The target is a DUF7489 domain-containing protein from Actinomycetes: MFGRGKAEAWEGVVTEKKRSSPDGQNMYHRVTVELPDGEHKDVRVRGAFWRSVEPGDRLVKRSGETDPVKE

The starting binder was an antibody Fv: VH: QVQLVQSGAEVKKPGASVKLSCKASGFPLTVGPISWVRQAPGQGLEWMGEIDVRKGTTNYAQKFQGRVTITADTSTSTAYMELSSLRSEDTAVYYCARMLATGIRGPGGGYAAYLGSWGQGTLVTVSS VL: DIQMTQSPSSLSASVGDKVTITCHASQGISNVLAWYQQKPGKAPKPLIYAASNRMSGVPSRFSGGGSGADYTLTISSLQPEDFATYYCQQYYSYPWTFGQGTKVEIK

Predicted starting complex, target first:
Amino acid sequence: MFGRGKAEAWEGVVTEKKRSSPDGQNMYHRVTVELPDGEHKDVRVRGAFWRSVEPGDRLVKRSGETDPVKE
Amino acid sequence: QVQLVQSGAEVKKPGASVKLSCKASGFPLTVGPISWVRQAPGQGLEWMGEIDVRKGTTNYAQKFQGRVTITADTSTSTAYMELSSLRSEDTAVYYCARMLATGIRGPGGGYAAYLGSWGQGTLVTVSS
Amino acid sequence: DIQMTQSPSSLSASVGDKVTITCHASQGISNVLAWYQQKPGKAPKPLIYAASNRMSGVPSRFSGGGSGADYTLTISSLQPEDFATYYCQQYYSYPWTFGQGTKVEIK
Repeated sequence: MFGRGKAEAWEGVVTEKKRSSPDGQNMYHRVTVELPDGEHKDVRVRGAFWRSVEPGDRLVKRSGETDPVKE
Repeated sequence: QVQLVQSGAEVKKPGASVKLSCKASGFPLTVGPISWVRQAPGQGLEWMGEIDVRKGTTNYAQKFQGRVTITADTSTSTAYMELSSLRSEDTAVYYCARMLATGIRGPGGGYAAYLGSWGQGTLVTVSS
Repeated sequence: DIQMTQSPSSLSASVGDKVTITCHASQGISNVLAWYQQKPGKAPKPLIYAASNRMSGVPSRFSGGGSGADYTLTISSLQPEDFATYYCQQYYSYPWTFGQGTKVEIK
């Protein structure tokens, strides 16, 4: 998670959760977020946050913050 | 890809009931409310009601209160609309559509919204 | 119920014309309004949300404006693909009423 994610602000509704372990060692947690303009954003998040999120939840990412929060 | 696929056209007699289906794919029904909107031939759009599966609530336009029932089956990702006591003026195309809430709040505590995804529509013809 | 009244009900215009469609709500709705485009035989398609925000992929010739009870959809330079019927809908309070529609026809 590099500086690009910190600068970008966004908000939206979770439509899908996905996790995978392509290397068999590390778990990668992603959510798909539908933005107000109808675009979809694929966001990598920490596992603890991923487990706390369900489709239909609203997420807010503020400019300058690394991670989104549930609203 | 988000899609809403509706059941096929129906021909009914006055006094009958019709139950239409709207199958969602690409998202769980808990993502946002499903509305039903109808359009009589040559006429405008008329919002009939919605189901919010996540909240467990329904809301109907007063005109349809007592005649319309909107339900959902999350196991099949399908919403339903049943309209009873059909009359010839109920002849219309019936759409299901998914509400997307924006980040802009209205005074009632809800978010500004729009109908983002629409089914293809189902024609219901009511005639003797 | 909040009544949504569109003006005009229909209009004829040429390619390149500026078109303005108005939507009047029977009370203030705090910009909680969407605009839709519908072509014959097709489901409506959202254009504008929250009065002034374009959906992704909607050309910049479409713009929304207004406040309180009075809102507009403007097409700055009409294109052949813009001949359609346009609807406003409020999401301020139940029921989520539509305007009666504005048909834009080729002159």

The site spanned several strands and the loops around P36 and P55. It offered acidic side chains (E34, D37, E39, D57, E71), a basic R58 and exposed backbone. The antibody met it with all three VH CDRs, while VL Y49, M55 and S56 gathered around D37.

Antibody residues are marked VH or VL and numbered sequentially along each chain; unmarked residues belong to the target. All structures and binding effects here were computed, not measured in a lab.

The first design tried VH Y114R in CDR-H3, where tyrosine lay against P36 and hydrogen-bonded to the backbone of P36 and G38. With arginine in place, the binder was predicted to bind worse, so the starting design stayed. No reliable pose emerged, but a flexible, charged chain may be a poor substitute for a ring against proline.

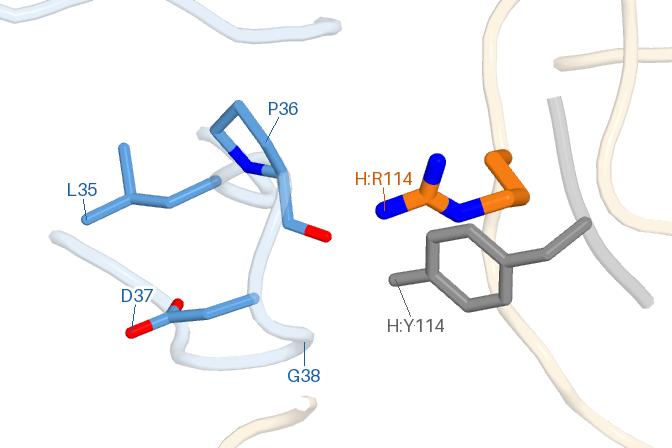
VH Y114R overlaid on the earlier pose near P36, D37 and G38, with the old side chain gray, the new one orange and target residues blue. Dashes in these pictures mark polar contacts in a single prediction; the text follows the consensus of the predictions, so the two can differ.

Next came VH R54K and L100R. In CDR-H2, the arginine had touched G56, hydrogen-bonded to its backbone and formed a salt bridge with D57; in CDR-H3, the leucine had rested on E34. Introducing the pair raised predicted affinity, making this the best design so far. VH K54 kept the D57 bridge, while VH R100 touched E34 and G38 and added a salt bridge to E34. That new charge pair was a likely contributor, though neither swap was tested alone.

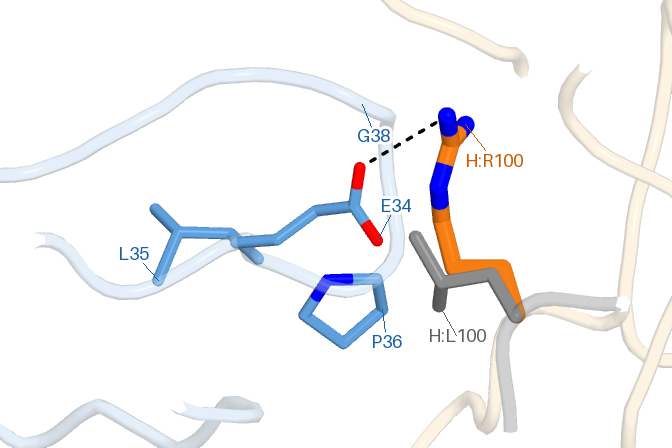
VH L100R beside E34, P36 and G38.

VH G103M replaced a CDR-H3 glycine that only grazed E11 and R58. In this variant, the modelled interaction was weakened, and the swap was dropped. The pose was uncertain; the loop may need glycine's small size or backbone freedom.

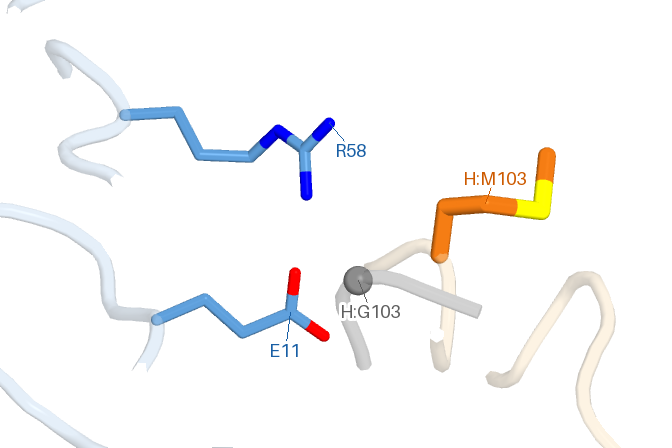
VH G103M near E11 and R58.

Another design combined VH R105S and Y111F in CDR-H3. The arginine had no lasting target contact, while the tyrosine lay against R58 and hydrogen-bonded to it and E71. Predicted binding deteriorated, and neither swap was kept. Without a dependable pose, the cause stayed open: losing the hydroxyl or losing a positive charge near an acidic surface could each have mattered.

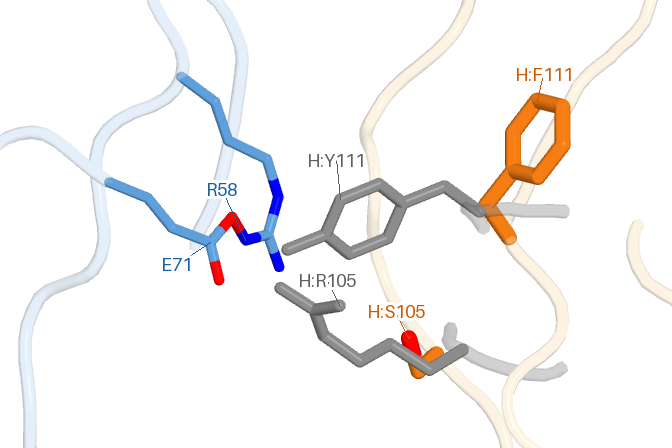
VH R105S and Y111F with R58 and E71.

VH K54S and Y114H changed the lysine paired with D57 and the tyrosine resting on P36 and bonded to its backbone. The variant showed far poorer predicted binding and was discarded. It could not be placed with confidence, but serine cannot form a salt bridge and histidine offers a smaller ring, so both contacts may have suffered.

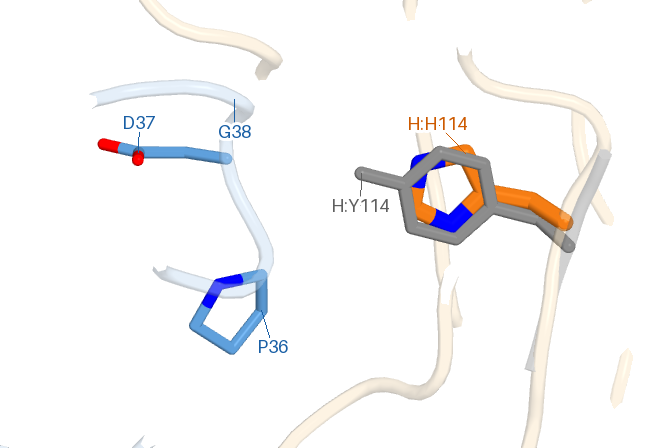
VH Y114H beside P36, D37 and G38.

VH P28G and K54A altered a CDR-H1 proline that sat against P55 and, again, the partner of D57. With these in place, the binder was expected to bind far worse, and both were dropped. The pose was unresolved. Alanine removed the charge and glycine probably loosened CDR-H1, but their effects could not be separated.

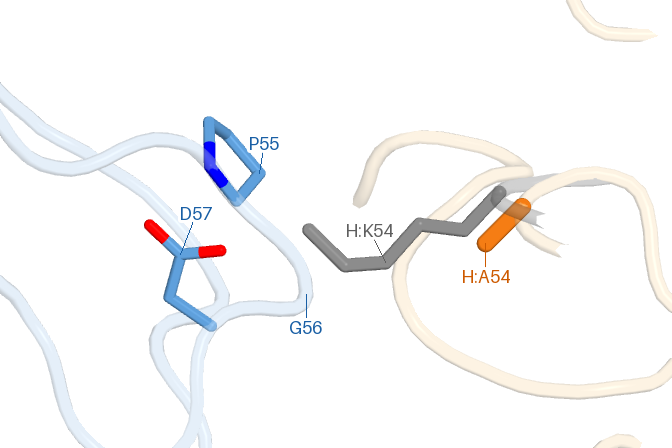
VH K54A near P55, G56 and D57.

VH G103P returned to the glycine brushing E11 and R58. Introducing proline lowered predicted affinity, so glycine stayed. No trustworthy pose resulted, though losses with both flexible methionine and rigid proline suggested that this spot favors having no side chain.

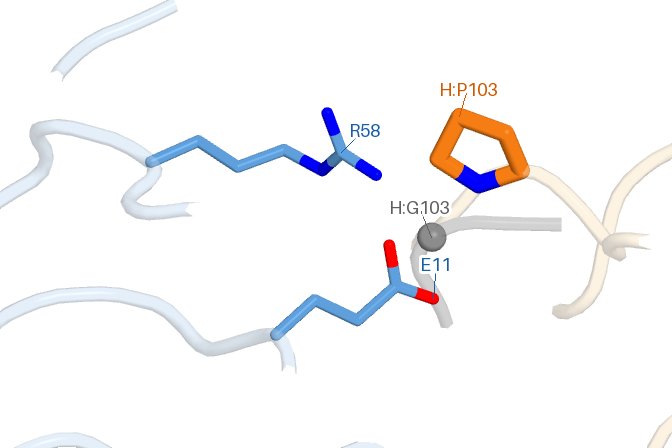
VH G103P near E11 and R58.

VH G108S changed another CDR-H3 glycine, one with no steady hold on the target. In this variant, the computed interaction was strengthened, and it became the best design so far. Serine made no steady contact either, so the contacts did not explain the gain. An effect on loop shape was one possibility.

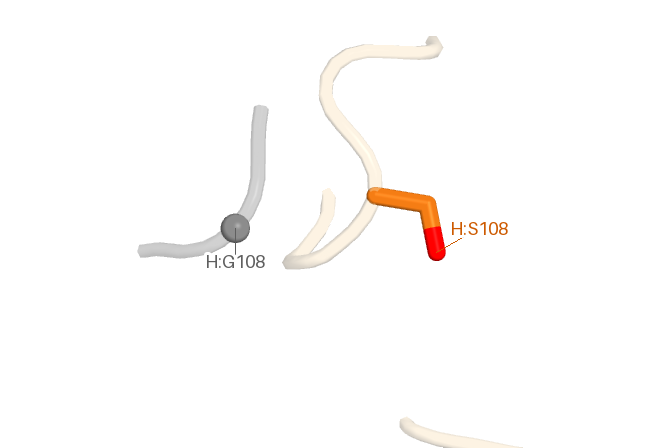
VH G108S with the earlier binder overlaid on the new pose and no target residue close enough to draw.

VH V31L and K54V came next. The CDR-H1 valine nestled against T15 and P55, and the lysine now engaged both G56 and D57. Predicted binding deteriorated sharply, and the pair was left behind with no convincing pose. Every design that removed the charge at VH 54 had fared far worse, pointing to the D57 bridge, although each carried a second swap.

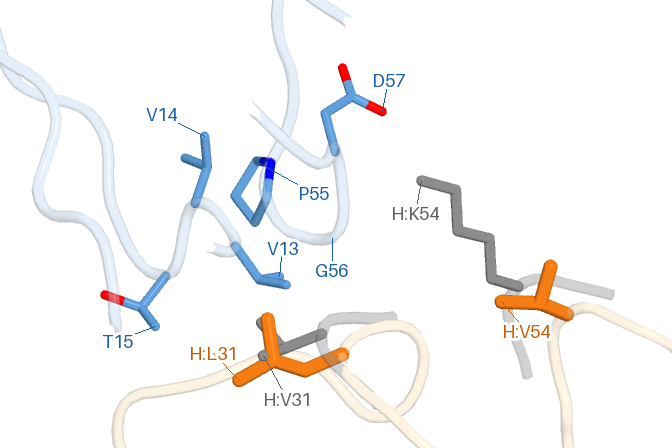
VH V31L and K54V near T15, P55, G56 and D57.

VH V31N then changed only the valine against T15 and P55. The variant showed much poorer predicted binding, so valine was retained. Its placement was unclear, but a polar amide probably suited this small nonpolar contact badly.

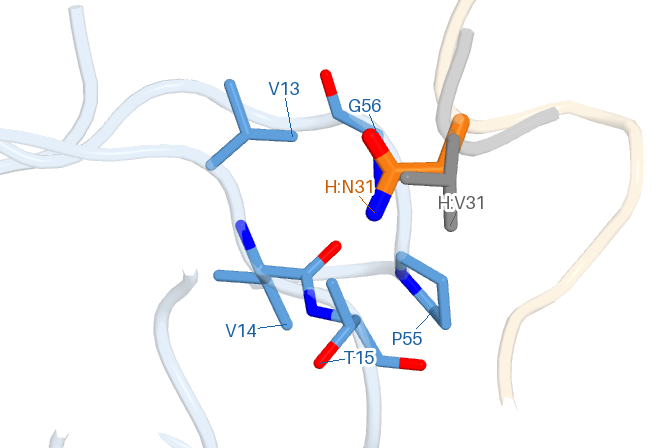
VH V31N overlaid on the earlier pose near T15 and P55.

VH V31I and R100S paired a change to that valine with a change to the arginine that touched G38 and bridged to E34. With both in place, the binder was predicted to bind worse, and neither was adopted. Isoleucine preserved the T15 and P55 contacts, while serine scarcely reached E34, making the lost bridge the likelier cause.

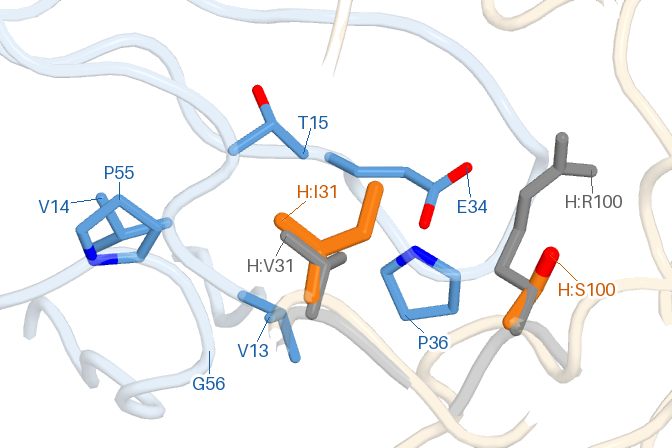
VH V31I and R100S with T15, P55 and E34.

VH R100M changed that E34-bound arginine on its own. Introducing methionine lowered predicted affinity greatly, so arginine stayed. Methionine still lay against E34, and VH Y114 gained contact with P36, but the salt bridge and G38 contact were gone. Charge seemed to matter more than length, though the contacts did not explain why the serine design had lost less.

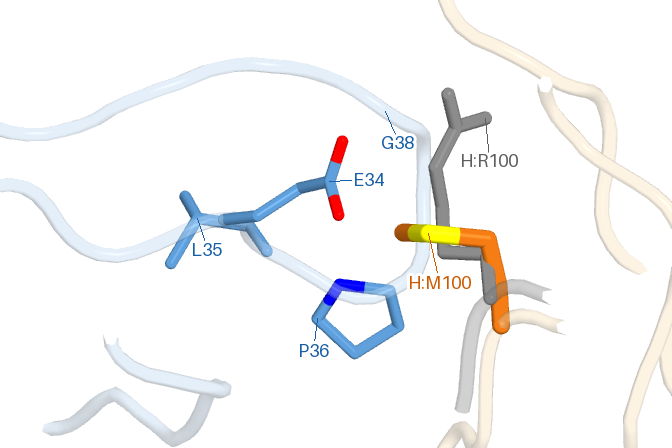
VH R100M beside E34, P36 and G38.

The next design carried VH K55R and Y111W. The CDR-H2 lysine had no stable contact, and the tyrosine hydrogen-bonded to R58 and E71. In this variant, the modelled interaction was strengthened, giving a new best design so far. Tryptophan gave up those bonds but spread across E11, G12, R58, V60 and E71. VH R55 sat near the like-charged R58, and VH K54 shifted its backbone hydrogen bond from G56 to P55. The broader ring plausibly drove the gain, though it was not tested alone.

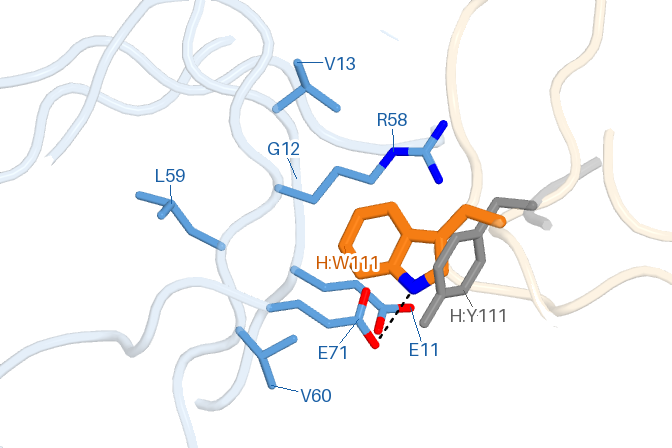
VH Y111W among E11, G12, R58, V60 and E71.

VH A101V enlarged a CDR-H3 alanine in light contact with V13, P36 and R58. Predicted binding deteriorated greatly, and alanine was kept. Valine only grazed V13, and VH K54 lost its hydrogen bond to P55, suggesting that the branched side chain nudged the binder out of position.

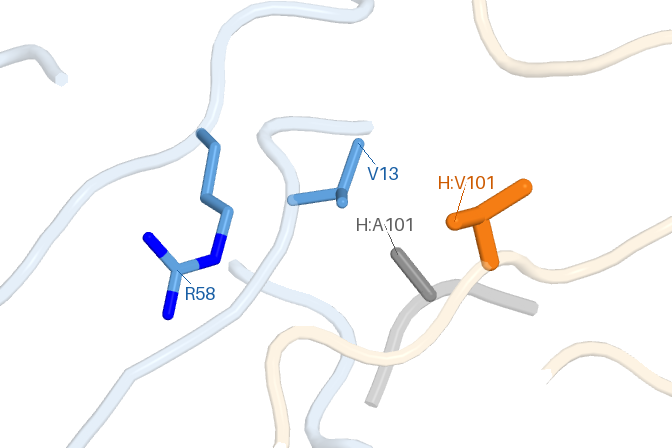
VH A101V near V13 and R58.

VH P28K and A101V combined that same alanine swap with replacement of the proline against P55. The variant showed far poorer predicted binding and was set aside. It had no dependable pose, and because valine alone had been so costly, the lysine's effect could not be judged.

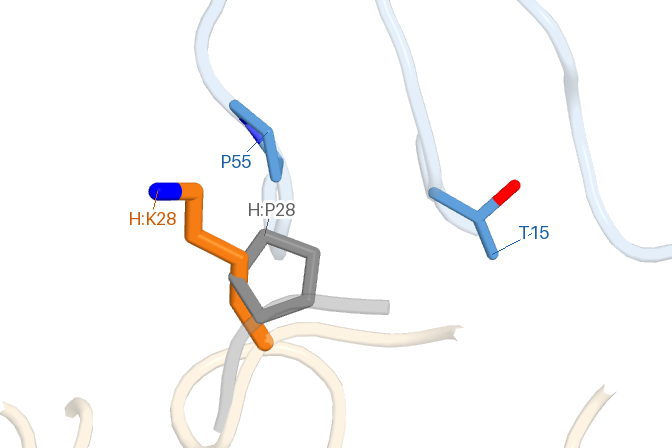
VH P28K near T15 and P55.

The best design overall carried VH R54K, K55R, L100R, G108S and Y111W. It was predicted to bind far better than the start, with a moderately confident interface.

Its sequences were: VH: QVQLVQSGAEVKKPGASVKLSCKASGFPLTVGPISWVRQAPGQGLEWMGEIDVKRGTTNYAQKFQGRVTITADTSTSTAYMELSSLRSEDTAVYYCARMRATGIRGPSGGWAAYLGSWGQGTLVTVSS VL: DIQMTQSPSSLSASVGDKVTITCHASQGISNVLAWYQQKPGKAPKPLIYAASNRMSGVPSRFSGGGSGADYTLTISSLQPEDFATYYCQQYYSYPWTFGQGTKVEIK

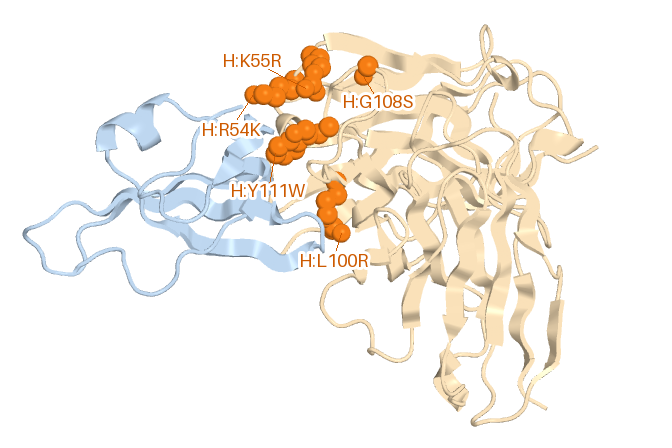
The whole final complex, with the target pale blue, the binder pale orange and side chains that differ from the start as orange spheres.

For this target, the predictions favor positive charges facing its acids: VH R98 and R100 at E34, VH K54 at D57 and, in the final model, VH R105 at E71. They also favor a broad aromatic at VH 111 over R58 and V60, tyrosine at VH 114 by P36, and compact nonpolar residues at VH 28 and 31 against P55 and T15. Serine at VH 108 was favored for reasons that remain unclear. VL Y49, M55 and S56 held the D37 loop but were never varied.

The changes to avoid, by the same predictions, are removing the charge at VH 54 or 100, putting a polar amide at VH 31 or arginine at VH 114, and adding bulk at VH A101 or G103, where small residues seemed to matter despite hardly touching the target.